The starting design is a 126-residue nanobody that rests all three of its CDR loops against a largely helical surface. Its target is the Tetracyclin repressor-like C-terminal domain-containing protein from Planotetraspora silvatica.

Target sequence: MAGEAVLRKRFEQARDDGSLPEGVEPRVLATYVTALSQGIAVEAASGTPRADLDAMIDLALERLPWE

Starting nanobody: QVQLQESGGGLVQAGGSLRLSCAASGSIPYIILMGWYRQAPGKEREFVAGILSNGRALYADSVKGRFTISRDNAKNTVYLQMNSLKPEDTAVYYCAVNTNLAGYGGRLPPGEMDYWGQGTQVTVSS

All structures and shifts in binding described here are computed by a model, not measured. Numbering runs sequentially along each chain rather than following an antibody scheme.

In CDR1, the binder's Tyr30 lies against target Ile40, Ala44 and Leu53. In CDR2, Leu52 meets target Leu61, and Asn54 hydrogen-bonds to target Asp58. In CDR3, the backbone of Leu101 hydrogen-bonds to target Ser37, while Tyr104 rests on target Leu61 and Trp66. Each mutant is made from the incumbent, the best binder so far.

What happens on changing leucine 101 to proline and glycine 105 to proline, both in CDR3?

Result: Predicted affinity falls. Leu101 bonded to target Ser37 and touched target Ile57, but the mutant cannot be placed reliably. Proline lacks a backbone NH and restricts loop shape, so either change could be responsible.

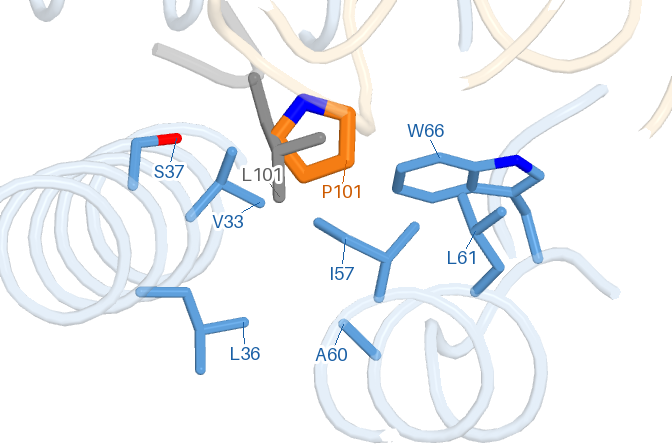
Leucine 101 to proline, with the old side chain in gray, the new in orange, and target residues including Ser37 and Ile57 in blue. In every panel, a dashed line is a polar contact in that particular model; the text counts only contacts that most of the models share.

How about tyrosine 30 to glutamine in CDR1, with glycine 103 to serine in CDR3?

Result: The pair is predicted to weaken binding, and no dependable pose emerges. Gly103 had no steady partner, whereas Tyr30 covered a hydrophobic patch that polar glutamine probably suits less well.

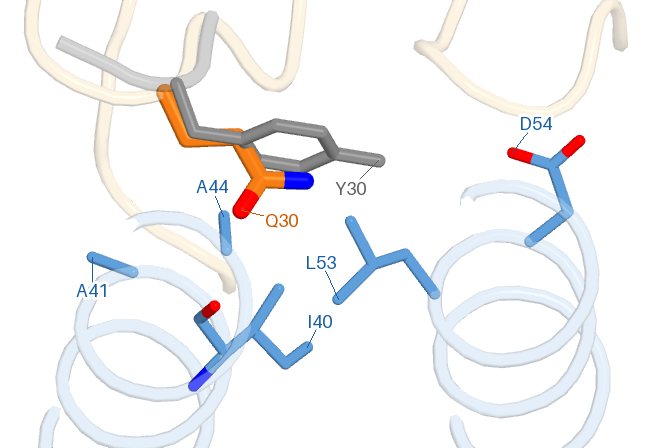
Tyrosine 30 to glutamine, overlaid on the earlier pose, near target Ile40, Ala44 and Leu53.

What follows from leucine 52 to arginine and leucine 101 to threonine?

Result: These changes are predicted to diminish binding. The leucines lay on target Leu61 and Ile57, respectively. Polar replacements may fit those greasy surfaces poorly, though the new arrangement is too uncertain to tell.

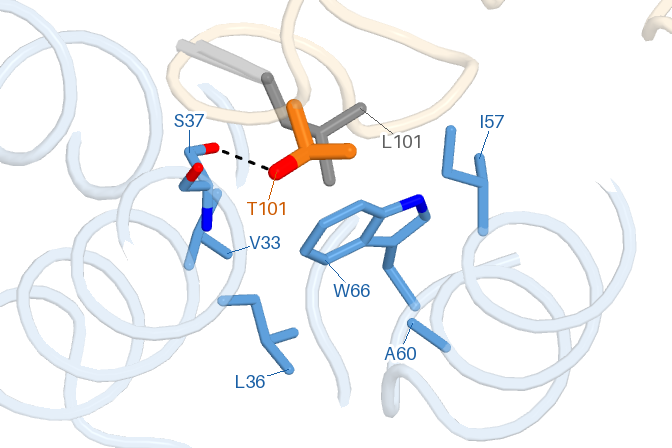
Leucine 101 to threonine, near target Val33, Ser37 and Ile57.

How does CDR3 take tyrosine 104 to glutamate plus proline 109 to tyrosine?

Result: Predicted affinity drops, with no convincing placement. Pro109 only grazed target Arg10, so trading the Tyr104 ring on target Leu61 and Trp66 for a charge seems the likelier cause.

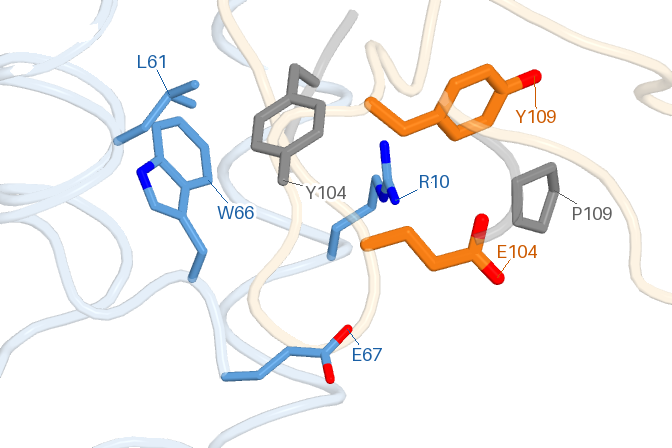
Tyrosine 104 to glutamate and proline 109 to tyrosine, overlaid on the earlier pose, near target Arg10, Leu61 and Trp66.

What of leucine 52 to isoleucine, with alanine 102 to proline in CDR3?

Result: Predicted affinity is about level, and the starting design stays. Ile52 still meets target Leu61, while Pro102 gives up most of alanine's contact with target Gly3 and Leu7. As the pose shifts, binder Leu101 gains target Val33 and Ala60 but binder Tyr104 leaves target Leu61, perhaps an even trade.

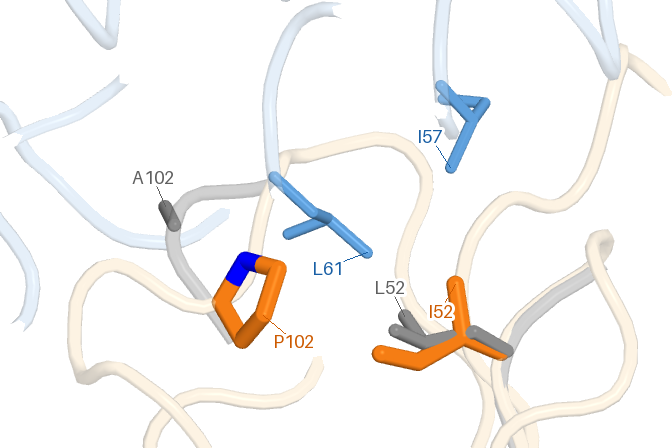
Alanine 102 to proline and leucine 52 to isoleucine, with the old binder overlaid on the new pose and target Ile57 and Leu61 drawn.

How does CDR2 respond to leucine 52 to tyrosine and asparagine 54 to arginine?

Result: This mutant is predicted to strengthen binding and becomes the incumbent. Tyr52 keeps the contact with target Leu61. Where asparagine hydrogen-bonded to target Asp58, Arg54 forms a salt bridge and also bonds to the backbone of target Ala51. Binder Ser53 gains a hydrogen bond to target Asp54. A long, positive side chain plausibly suits this acidic patch, although Tyr52 may contribute too.

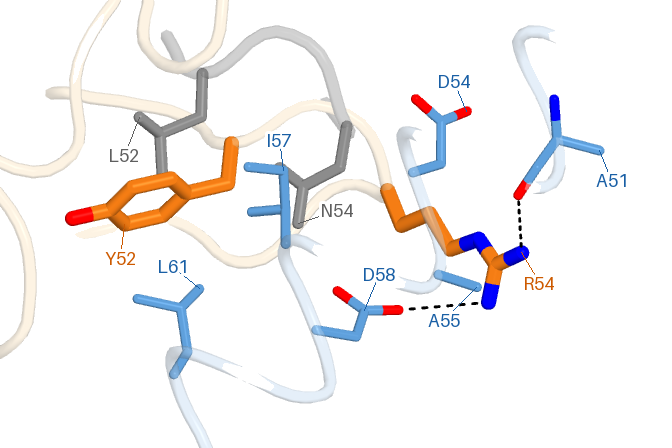
Asparagine 54 to arginine and leucine 52 to tyrosine, near target Ala51, Asp54, Asp58 and Leu61.

What comes of changing arginine 54 to asparagine, along with arginine 107 to proline in CDR3?

Result: Binding is predicted to weaken. Asn54 rests on target Leu61, with the salt bridge gone, and Pro107 loses arginine's backbone hydrogen bond to target Arg10. Either loss could matter.

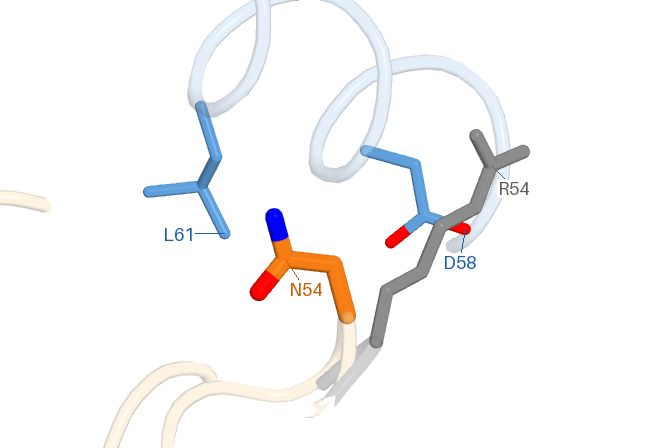
Arginine 54 to asparagine, with the old binder overlaid on the new pose, near target Asp58 and Leu61.

What does leucine 101 to proline do alone?

Result: Predicted affinity falls steeply, and the pose becomes uncertain. Leu101 nestled against target Val33, Leu36 and Ile57, with its backbone bonded to target Ser37. Proline probably disrupts both the fit and the bond.

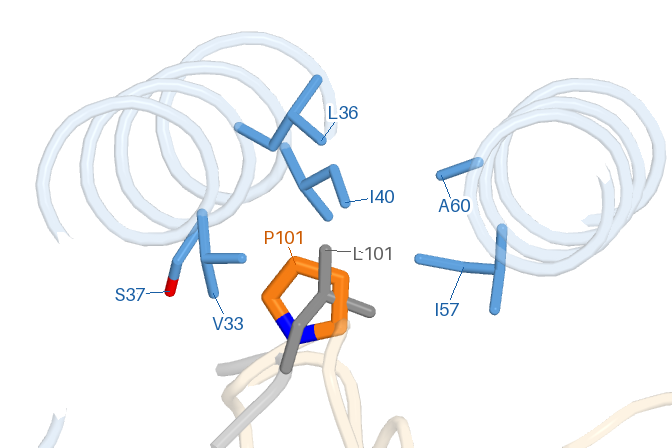
Leucine 101 to proline, near target Val33, Leu36, Ser37 and Ile57.

And tyrosine 30 to alanine with arginine 54 to glutamate?

Result: Together they are predicted to diminish binding greatly, leaving no trustworthy pose. Alanine cannot match tyrosine's hydrophobic coverage or its hydroxyl, and glutamate would likely be repelled by target Asp54 and Asp58.

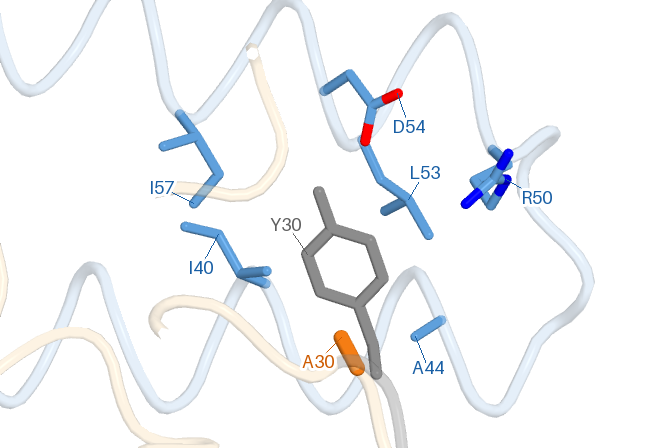
Tyrosine 30 to alanine, overlaid on the earlier pose, near target Ile40, Leu53 and Asp54.

What is the effect of proline 109 to glutamine in CDR3?

Result: Predicted affinity rises sharply, and the change is kept. Proline lay against target Arg10, while glutamine only brushes target Arg10 and Gln13, so local contacts explain little. Elsewhere, binder Tyr52 gains a hydrogen bond to target Trp66, and the backbone bond to target Arg10 passes from binder Arg107 to Tyr104. Removing proline may let the loop settle more favorably.

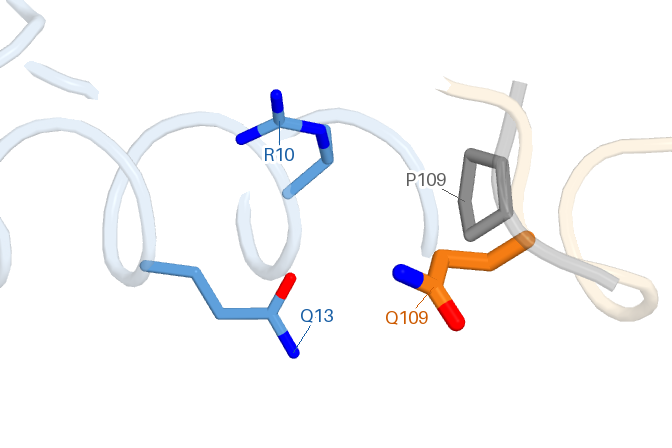
Proline 109 to glutamine, near target Arg10 and Gln13.

How do asparagine 100 to tyrosine and tyrosine 104 to asparagine fare in CDR3?

Result: They are predicted to weaken binding. Position 100 moves from target Ser37 to target Met1, Gly3 and Leu7. Tyr104 had been seated among target Phe11, Ala14, Leu20, Pro65 and Trp66, whereas Asn104 contacts only target Leu61. Vacating that hydrophobic pocket is the likely cost.

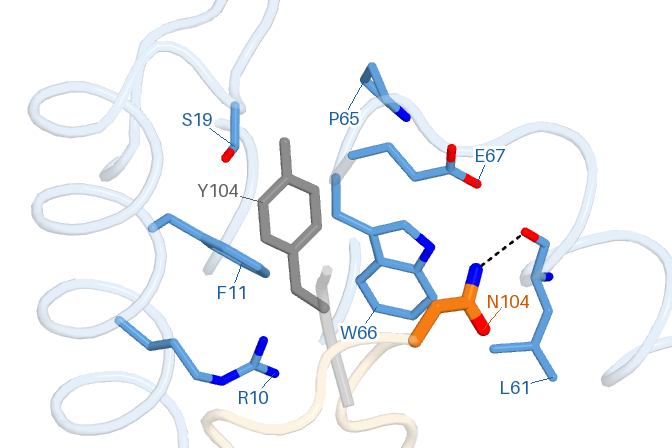
Tyrosine 104 to asparagine, near target Phe11, Leu61, Pro65 and Trp66.

What about tyrosine 104 to histidine, with nearby glycine 106 to leucine?

Result: Predicted affinity falls a long way, and no reliable pose is found. Histidine's smaller, more polar ring may fill the pocket poorly. Gly106 made no lasting contact, but leucine there could strain the loop.

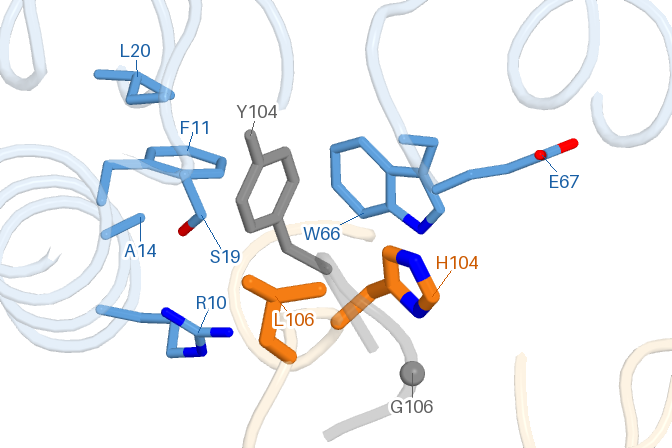
Tyrosine 104 to histidine and glycine 106 to leucine, overlaid on the earlier pose, near target Phe11, Leu20 and Trp66.

How does tyrosine 104 to arginine fare by itself?

Result: It is predicted to weaken binding severely. Arg104 keeps only target Trp66, losing the rest of the pocket and the hydrogen bonds to target Arg10 and Ser19. A flexible, charged chain apparently cannot stand in for the ring.

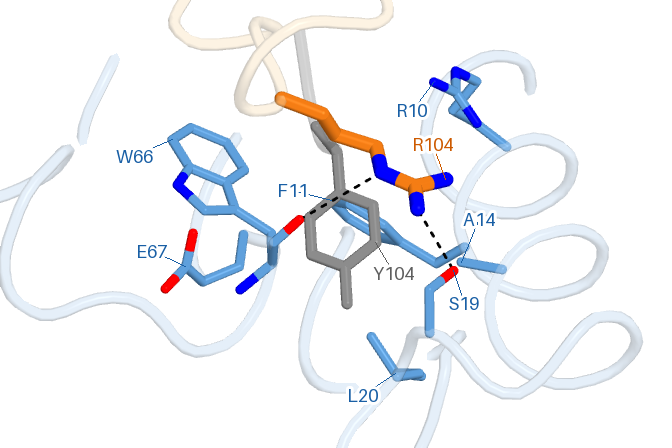
Tyrosine 104 to arginine, near target Phe11, Ser19, Leu20 and Trp66.

What if asparagine 100 to tyrosine is paired with alanine 102 to methionine?

Result: The combination is predicted to boost binding and takes over as incumbent. Tyr100 retains target Ser37, adds target Gly3 and Thr34, and hydrogen-bonds to target Gln38. Ala102 merely skimmed target Trp66, but Met102 lies along target Gly3, Val6 and Leu7. The larger side chains probably bury more helical surface, though neither is tested alone.

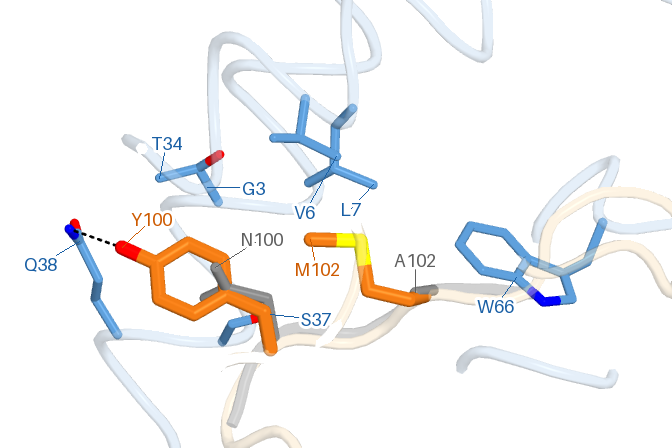
Asparagine 100 to tyrosine and alanine 102 to methionine, near target Val6, Leu7, Thr34 and Gln38.

Where do isoleucine 32 to valine in CDR1 and glycine 111 to phenylalanine in CDR3 lead?

Result: Predicted affinity falls sharply. Val32 still touches target Ile57 and Phe111 presses closer to target Val6, which does not explain the drop. The cost may be indirect, since binder Tyr52 loses its bond to target Trp66 and binder Tyr100 leaves target Gly3 and Thr34.

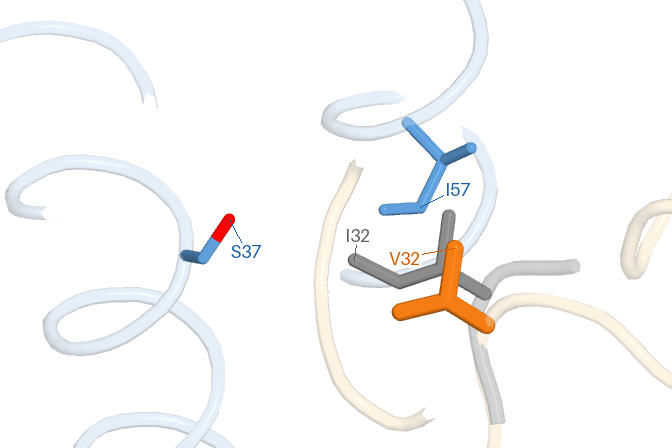
Isoleucine 32 to valine, near target Ser37 and Ile57.

What does leucine 101 to arginine bring?

Result: Binding is predicted to diminish greatly, with no credible pose. Leu101 sat against target Val33 and Trp66, nonpolar surroundings where a charge is probably costly to bury.

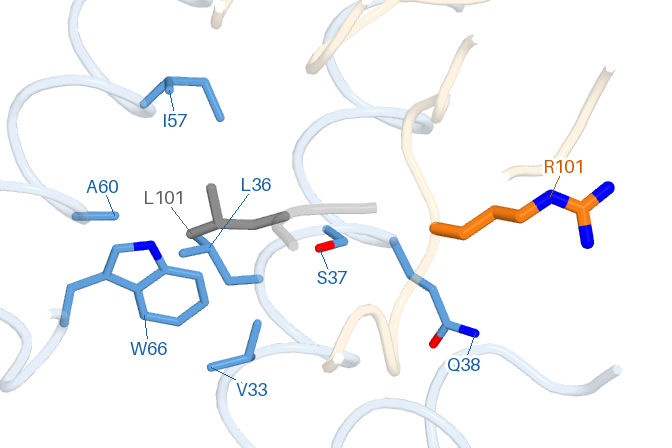
Leucine 101 to arginine, overlaid on the earlier pose, near target Val33, Ser37 and Trp66.

The best design overall carries Tyr52, Arg54, Tyr100, Met102 and Gln109. Its interface is modelled with confidence, and its predicted affinity is far above that of the start.

Final nanobody: QVQLQESGGGLVQAGGSLRLSCAASGSIPYIILMGWYRQAPGKEREFVAGIYSRGRALYADSVKGRFTISRDNAKNTVYLQMNSLKPEDTAVYYCAVNTYLMGYGGRLQPGEMDYWGQGTQVTVSS

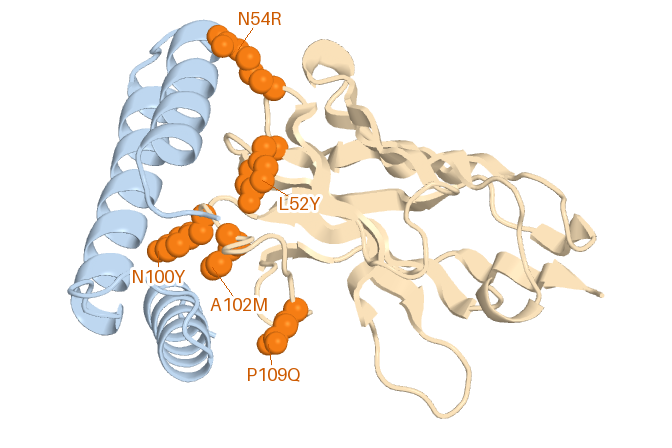
The whole final complex, with the target pale blue, the binder pale orange and the changed side chains as orange spheres.

Against this target, the predictions favor a binder built around Leu101, with its nonpolar side chain and backbone bond to target Ser37, and Tyr104, with its ring in the pocket by target Phe11 and Trp66. They also strongly prefer glutamine to proline at position 109, perhaps for loop shape. Evidence from paired changes supports aromatic Tyr30 on the patch at target Ile40, positive Arg54 beside target Asp58, hydrogen-bonding tyrosines at 52 and 100, and hydrophobic Met102.

The predictions argue against proline or arginine at binder position 101 and arginine at 104. Less certainly, they discourage smaller polar residues at either site, removing the ring at 30, an acid at 54, and added bulk at binder Gly106 or Gly111.